# Side-chain substitutions in a minibinder against an ArsR family regulator

The target is an ArsR family transcriptional regulator from the Haloarculaceae, a family of salt-loving archaea. Its site has two parts: a helical surface that mixes charged and hydrophobic side chains, and a neighboring β-strand whose backbone is available for hydrogen bonding.

Target sequence: MSKDWEPETVFEVIGSEEVRRILAAANVDPVSVQALSDRLDASEPTVYRRVNVCQEYDLLREDTRVDADGNHYKVYETTLERVCFELDGGGFEVDIELHRELVEENTTVRDGESKSDSKQ

The starting binder has 90 residues: GITFEYHPDEYDGLTQDEVEARYQAQFDEFFAELEELSAENKAEGKGPLTVETGLTLNEEEAYFLDEFVARDADGEVRLTLILRRYYRRQ

Computed backbone of the complex, before any changes:
């Protein structure tokens, strides 16, 4: 765990319904702002602002992809693995674990690859 | 445990700020109950409560699932909060 989180900040960011939906969607596969906007039925400016907040707290990792036409575009992946809260009767502490296999190597993305005939 | 299911009709007409306030209220209620349990544990000489969260998008069923599970130091579940929000597919 490496983030300094105050309890109020945790609820304002991780407890945000919109942020949670973004993190859940970006946890399935790396997604662009446009894809998030479509999936969440939210405007791209709104999604962009929330993605920026998530990046500020290291909850999303940015990567660059290249489409079939050679155009570069950004995608985002959720780095958040666990949020743990510990309550000992005298206080409240937050422990945030950032752990994604994609953070370390791409090969872990395909260790459970599904059989697919999605070739044209 | 405590389970809340939200359907699009329940969110129609709400601003995003109102949606966020509903989510925050659920967290506040859950943690207030946990504070009581934590204080009880401390008075009995027991260890802390630990809460873990899980967040899932189920695209096939079209919902987001938020899970919070509170456990004793020995791993026994004491309280659970589950928030499931269905959405309209595009």
């Amino acid at each position: 765990m490496s983030k300094d989180w105050e309890p109020e900040t945790v609820f304002e960011v991780i407890g945000s319904e919109e942020v949670r939906r973004i993190l859940a969607a970006a946890n399935v596969d790396p997604v662009s702002v446009q894809a998030l906007s479509d999936r969440l039925d939210a405007s791209e400016p709104t999604v962009y602002r929330r993605v920026n907040v998530c990046q500020e707290y290291d909850l999303l990792r940015e990567d660059t992809r290249v489409d079939a036409d050679g155009n570069h575009y950004k995608v985002y992946e959720t780095t958040l693995e666990r949020v743990c809260f510990e309550l000992d009767g005298g206080g409240f502490e937050v422990d945030i674990e950032l752990h994604r296999e994609l953070v370390e190597e791409n090969t872990t993305v395909r260790d459970g690859e599904s059989k697919s005939d999605s070739k044209q | 445990g405590i389970t809340f299911e939200y359907h699009p009709d329940e969110y129609d007409g709400l601003t995003q700020d109102e949606v966020e306030a509903r989510y925050q209220a659920q967290f506040d209620e859950f943690f207030a109950e946990l504070e009581e349990l934590s204080a009880e544990n401390k008075a009995e000489g027991k260890g802390p409560l630990t809460v873990e969260t899980g967040l899932t998008l189920n695209e096939e069923e079209a919902y987001f699932l938020d899970e919070f599970v509170a456990r004793d130091a020995d791993g026994e579940v004491r309280l659970t909060l589950i928030l499931r929000r269905y959405y309209r597919r595009q």

All structures and effects on binding described here are computed, so they are presumably reasonable estimates rather than measurements. Each step alters the working design, meaning the best variant so far, and substitutions are carried forward only when they improve on it.

Step 1. Val51Tyr changes a binder strand residue that pairs its backbone with target Phe85 and also packs against it. Predicted affinity after this substitution is greatly reduced. The variant has no reliably modelled binding position, so its contacts are unknown. Tyrosine may simply be too large for the space where the two strands meet.

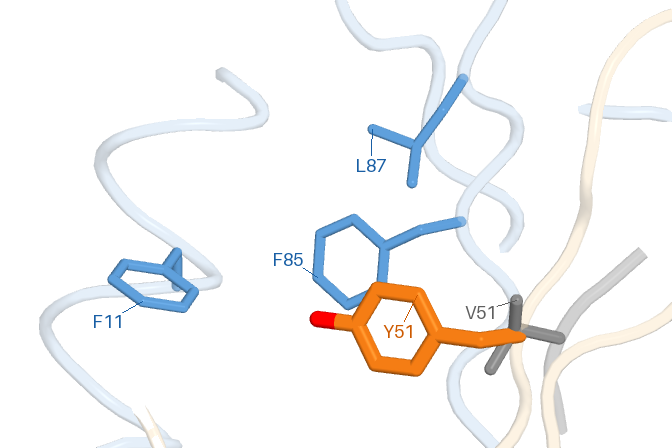
Binder Val51Tyr, with the old side chain in gray, the new one in orange, and target Phe11, Phe85 and Leu87 in blue. In every panel, a dashed line is a polar contact in that particular model; some don't hold up in repeat predictions, and the text doesn't count them.

Step 2. Gln24Tyr and Leu55Ile come together. Gln24, in the binder's helix, grazes target Phe11, while Leu55, on a strand, rests against target Arg20 and Ala24. The variant's engagement with the target is predicted to fade sharply. No dependable complex emerges, and either the added ring or the altered branching could be responsible.

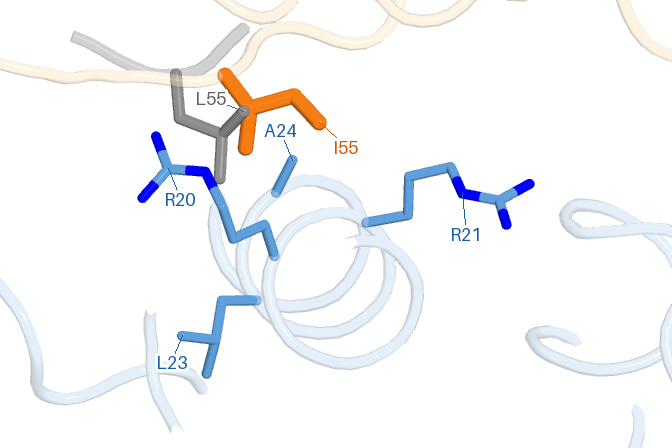
Binder Leu55Ile beside target Arg20, Arg21, Leu23 and Ala24.

Step 3. Gln16Arg replaces a helix residue that hydrogen-bonds to target Glu17, and Glu52Met replaces a strand residue that forms a salt bridge with target Arg82. The predicted effect on binding is strongly unfavorable. The binder cannot be placed with confidence. Losing the salt bridge is a plausible cause, although this pair cannot isolate it.

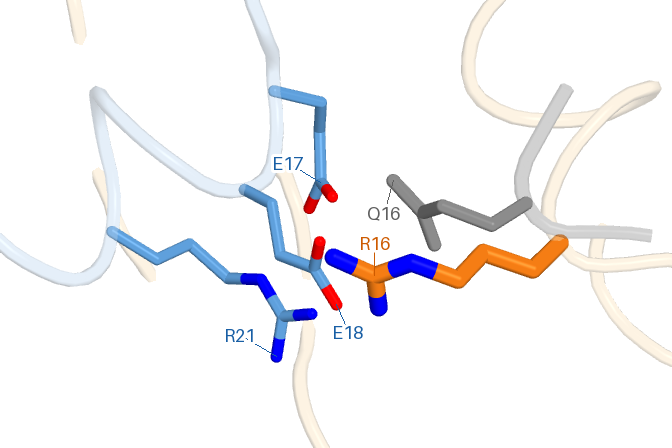
Binder Gln16Arg, overlaid on the earlier design's pose, near target Glu17, Glu18 and Arg21.

Step 4. Glu52Tyr and Glu59Ala replace two binder acids: Glu52 pairs with target Arg82, and Glu59, in a loop, with target Arg39. Computed affinity falls steeply. There is no trustworthy structure to inspect, but neither replacement can form a salt bridge, so one or both charge pairs may matter.

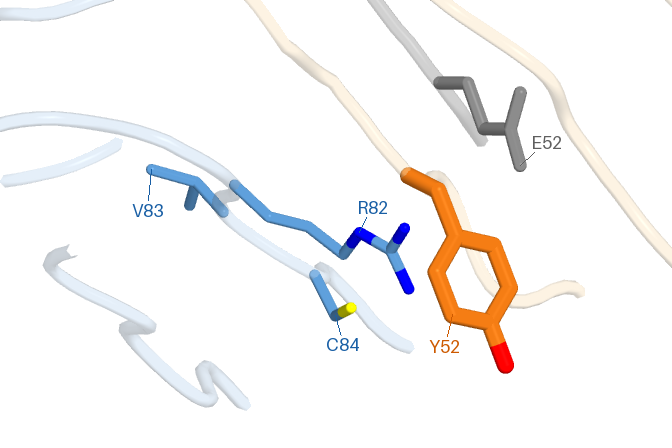
Binder Glu52Tyr alongside target Arg82, Val83 and Cys84.

Step 5. Phe64Trp enlarges a binder strand residue that lies against target Arg21, Ala24 and Leu40. Engagement with the target is expected to weaken. The arrangement of the two chains becomes uncertain, perhaps because tryptophan's double ring needs more room than this helical surface offers.

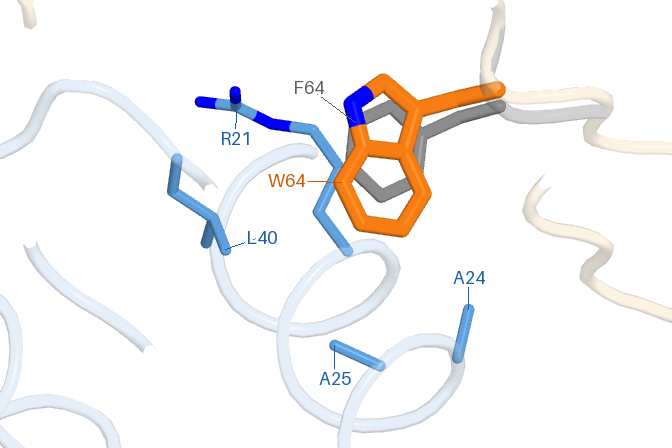
Binder Phe64Trp with target Arg21, Ala24, Ala25 and Leu40.

Step 6. Arg85Asp reverses the charge of a binder strand residue that forms a salt bridge with target Glu17 but also touches the positively charged target Arg21. The prediction for binding is unfavorable. New contacts cannot be assigned reliably. Aspartate presumably turns the attraction to target Glu17 into repulsion, outweighing any relief near the target's arginine.

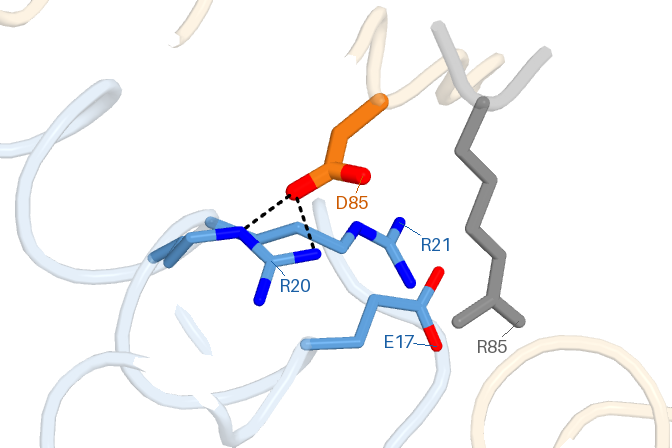
Binder Arg85Asp near target Glu17, Arg20 and Arg21.

Step 7. Phe64Gln puts a polar amide in place of the binder ring that contacts target Arg21, Ala24 and Leu40. Predicted affinity is much lower, and no convincing bound arrangement appears. A likely explanation is that alanine and leucine offer glutamine no side-chain hydrogen bonds to repay the cost of leaving water.

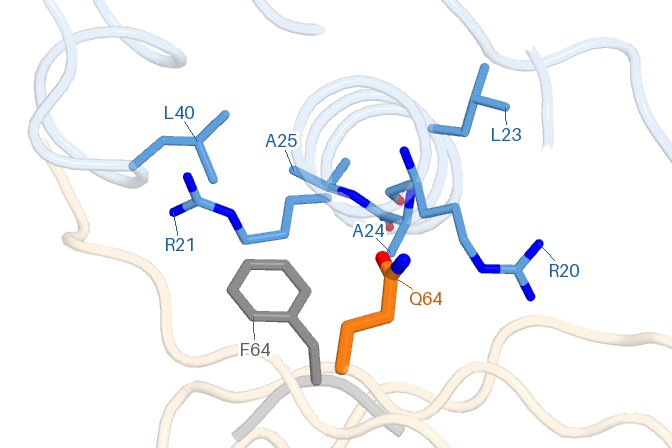
Binder Phe64Gln, overlaid on the earlier design's pose, among target residues including Arg21, Ala24 and Leu40.

Step 8. Pro48His and Tyr87Gln alter two binder loop positions. Pro48 sits against target Glu86 and Asp88, while Tyr87 only brushes target Arg39. Modelled engagement drops sharply, leaving the geometry unresolved. Proline's rigidity may help set up the adjoining strand, but the two substitutions cannot be judged separately.

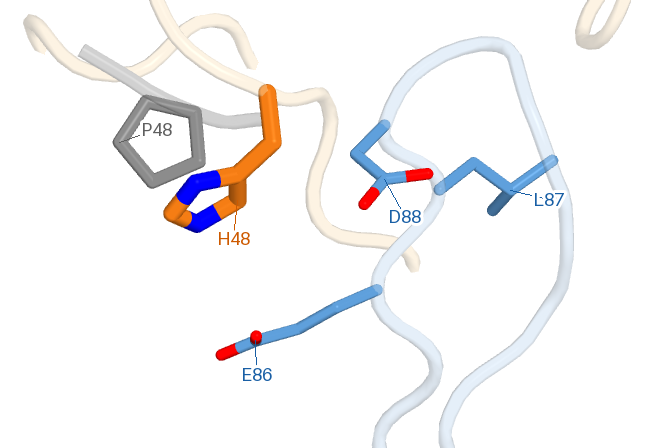
Binder Pro48His next to target Glu86, Leu87 and Asp88.

Step 9. Tyr23Glu changes a residue in the binder's helix that packs against target Glu17. The computed effect on binding is very unfavorable. No secure placement is found for the variant. Removing a broad packing surface and setting one acid beside another could both contribute.

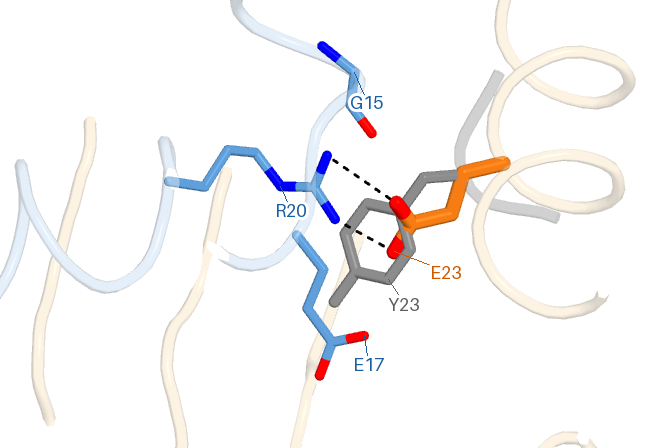
Binder Tyr23Glu with target Gly15, Glu17 and Arg20.

Step 10. Phe31Arg, again made in the starting binder, replaces a helix residue nestled against target Phe11, Phe85, Leu87 and Phe92. Predicted affinity improves, and this variant becomes the working design. Arg31 still touches target Phe11 and Phe92 and adds salt bridges to target Glu8 and Glu12. Arginine probably suits the rim of a hydrophobic patch because its carbon chain can pack while its charged tip reaches polar surroundings. Elsewhere, binder Phe68 gains contact with target Ile14.

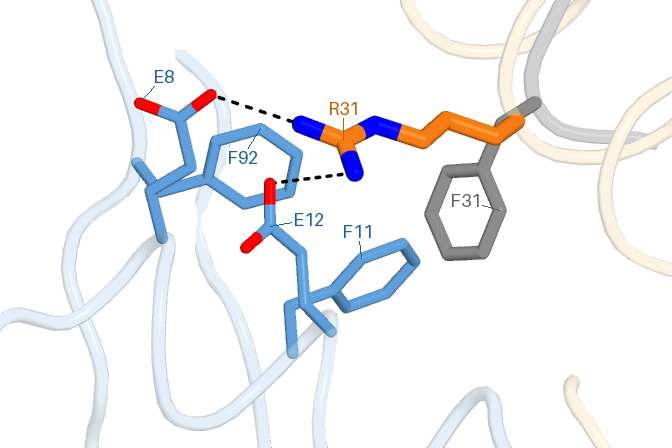
Binder Phe31Arg with target Glu8, Phe11, Glu12 and Phe92, the old binder superimposed on the new pose.

Step 11. Glu52Arg reverses the charge of the binder residue that pairs with target Arg82 and now also touches target Cys84. Engagement is predicted to fall greatly, and no reliable complex is obtained. Repulsion between the arginines is a reasonable inference. Steps 3 and 4 also remove this acid, so all three results fit a useful salt bridge.

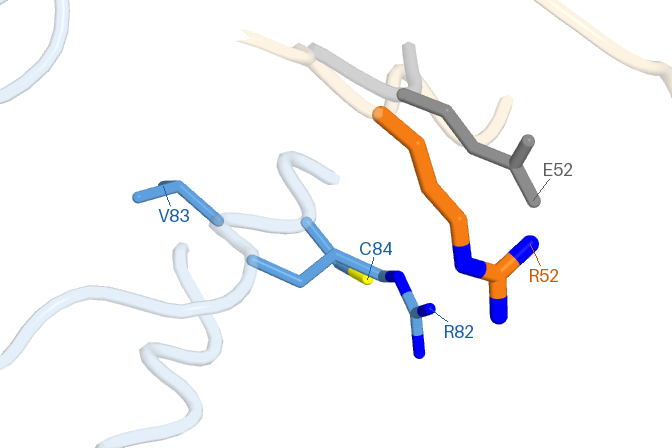
Binder Glu52Arg alongside target Arg82, Val83 and Cys84.

Step 12. Phe64Val shrinks the binder side chain facing target Arg21, Ala24 and Leu40. The predicted effect on binding is favorable, and Val64 joins Arg31 in the working design. Valine touches only target Ala24, and the binder shifts. Its Ile2 reaches target Val28 and its Phe4 meets target Ala24 and Ala25, while its Thr53 leaves target Phe85. Together with the tryptophan and glutamine results, this suggests a preference for a compact, nonpolar side chain, although those variants lack Arg31.

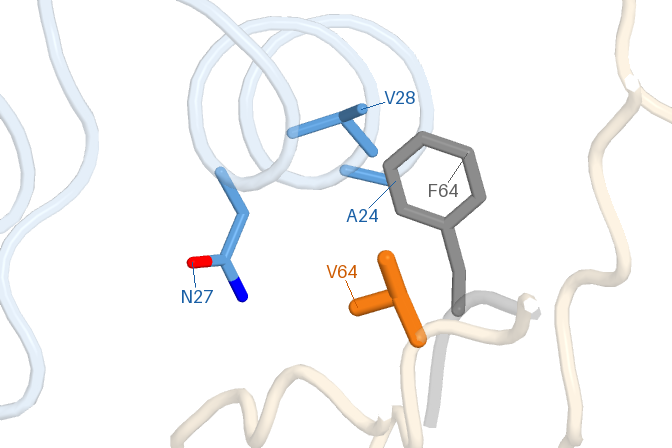
Binder Phe64Val with target Ala24, Asn27 and Val28, the old binder superimposed on the new pose.

Step 13. Thr53Leu alters a binder strand residue that hydrogen-bonds to target Arg20 and both packs and pairs its backbone with target Val83. Expected affinity is greatly reduced. Leucine keeps the contacts with target Val83 but loses the bond to target Arg20. The binder moves, and its Tyr23 loses contact with target Gly15 and Arg20. Leucine seems to give up a polar interaction without gaining any packing partner.

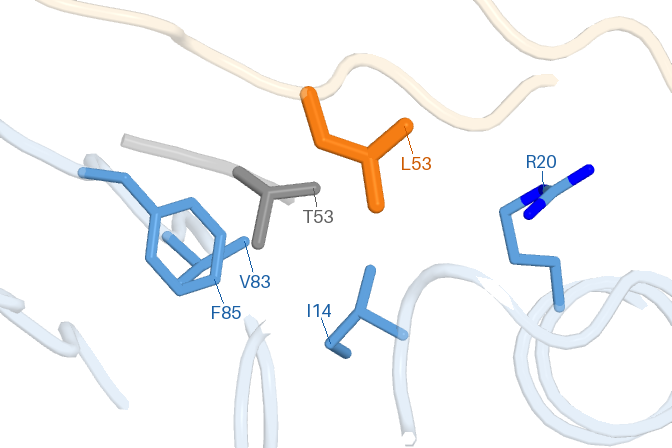
Binder Thr53Leu among target Ile14, Arg20, Val83 and Phe85.

Step 14. Ala39Met lengthens a residue in the binder's helix that just reaches target Gly89. Modelled engagement remains about steady, so the substitution is not kept. Methionine lies more fully against that glycine, but the binder shifts and its Ile2 and Phe4 lose the contacts from step 12. The gain and losses may cancel.

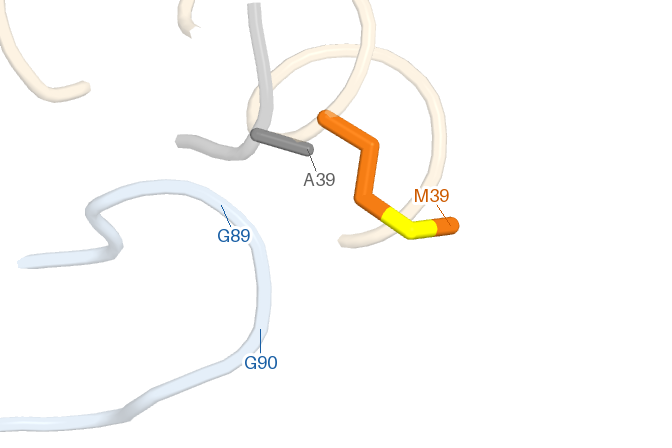
Binder Ala39Met beside target Gly89 and Gly90.

Step 15. Arg85Leu replaces the binder arginine that now bridges to target Glu17 and lies against target Arg20. The prediction for binding is strongly unfavorable. Leucine touches target Arg21 in a shifted complex, where binder Glu20 approaches the like-charged target Glu18 and binder Ile2 and Phe4 lose contacts. As with aspartate in step 6, the missing positive charge near the target's acids is a plausible cause.

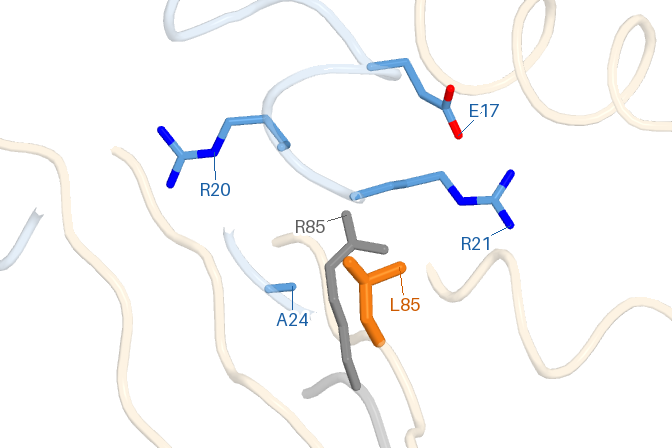
Binder Arg85Leu near target Glu17, Arg20, Arg21 and Ala24.

Step 16. Glu35Leu and Thr53Tyr come together. Glu35, in the binder's helix, skims target Phe92, while binder Thr53 contacts target Arg20 and Val83. Predicted affinity rises, and both substitutions enter the working design. Leu35 packs against target Phe92. Tyr53 keeps the backbone pairing and spreads across target Ile14, Arg20, Leu80 and Val83, a wider reach than leucine's in step 13. The binder shifts, losing its Ile2 and Phe4 contacts, while its Asp17 forms a salt bridge with target Arg21 and its Gln24 hydrogen-bonds to target Gly15 and Arg20. Fuller packing probably helps, but neither substitution can be credited alone.

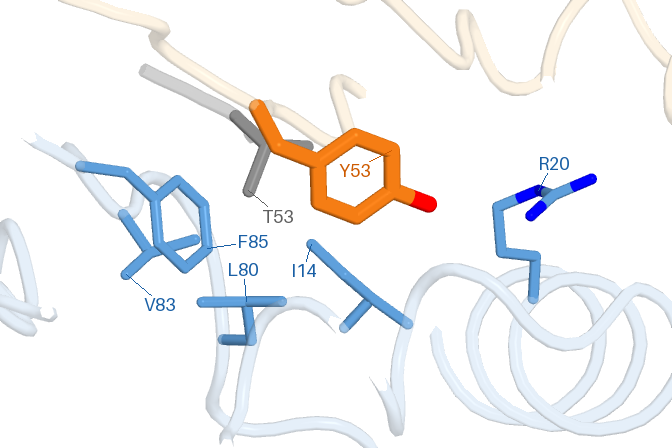
Binder Thr53Tyr with target Ile14, Arg20, Leu80, Val83 and Phe85, the old binder superimposed on the new pose.

Step 17. Asp66Ser changes a binder strand residue that forms a salt bridge with target Arg20. Engagement is expected to fade sharply. Serine makes only glancing contact with that arginine, and the bridge from binder Asp17 to target Arg21 also disappears, despite some gains elsewhere. Asp66 may hold target Arg20 where several other binder residues can use it.

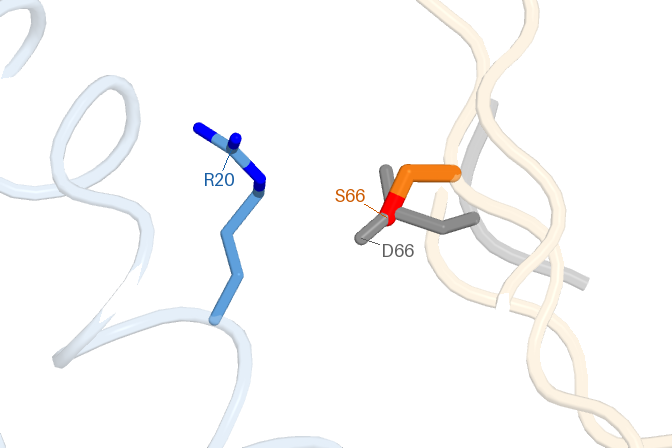
Binder Asp66Ser facing target Arg20.

Step 18. Phe27Ile replaces a ring on the binder's helix that rests on target Phe11 and Gly15. The computed effect on binding is very unfavorable. Isoleucine misses target Phe11 and only grazes target Gly15 and Arg20, while binder Tyr23 and Phe68 lose their packing against that arginine. Glycine leaves an open spot on a helix, which a flat ring probably covers better than a shorter, branched chain.

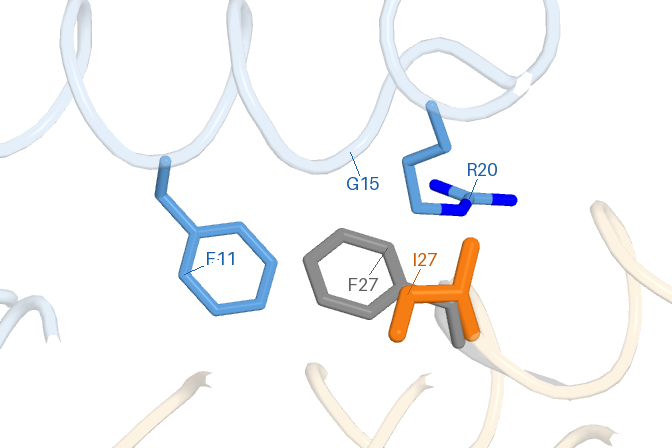
Binder Phe27Ile with target Phe11, Gly15 and Arg20.

Step 19. Asn58Asp, on a binder strand, and Glu61Lys, in the following loop, change residues with no consistent target contact. Predicted affinity is essentially unchanged, and the pair is not kept. Neither new side chain finds a lasting partner, which presumably explains why the altered charges matter so little.

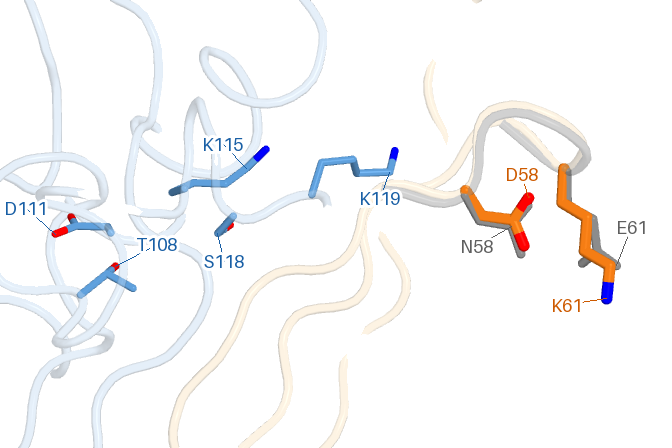
Binder Asn58Asp and Glu61Lys, shown with target Thr108, Asp111, Lys115, Ser118 and Lys119.

The best design overall is the one from step 16, carrying Phe31Arg, Glu35Leu, Thr53Tyr and Phe64Val. It ranks far above the starting binder in predicted binding, and its interface is modelled with confidence.

Final sequence: GITFEYHPDEYDGLTQDEVEARYQAQFDEFRAELLELSAENKAEGKGPLTVEYGLTLNEEEAYVLDEFVARDADGEVRLTLILRRYYRRQ

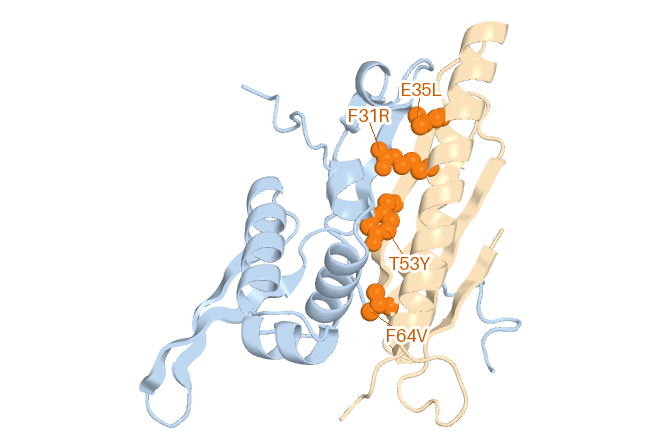
The whole final complex, with the target in pale blue, the binder in pale orange, and side chains that differ from the start as orange spheres.

Along the target's strand, the predictions favor a paired binder strand, with Leu49, Val51, Tyr53 and Leu55 making backbone hydrogen bonds to target Leu87, Phe85, Val83 and Glu81, respectively. They favor a compact side chain at binder position 51 and an acid at 52, opposite target Arg82. A broad aromatic at binder position 53 and a leucine at 35 are supported as a pair.

Against the target's helices, they favor an aromatic ring at binder position 27 over target Phe11 and Gly15, a small hydrophobic residue at 64 against target Ala24, and an acid at 66 with tyrosine at 23 around target Arg20. Arginine is the preferred residue among those tried at binder positions 31 and 85. Neither keeps its earlier salt bridges in the final model, however, so those charge pairs appear to depend on exactly how the binder sits.

The changes predicted to be worth avoiding in the binder are added bulk at 51 or 64, a polar amide at 64, leucine at 53 or 85, an acid at 23 or 85, loss of the ring at 27, and removal of the acids that face target Arg20 and Arg82.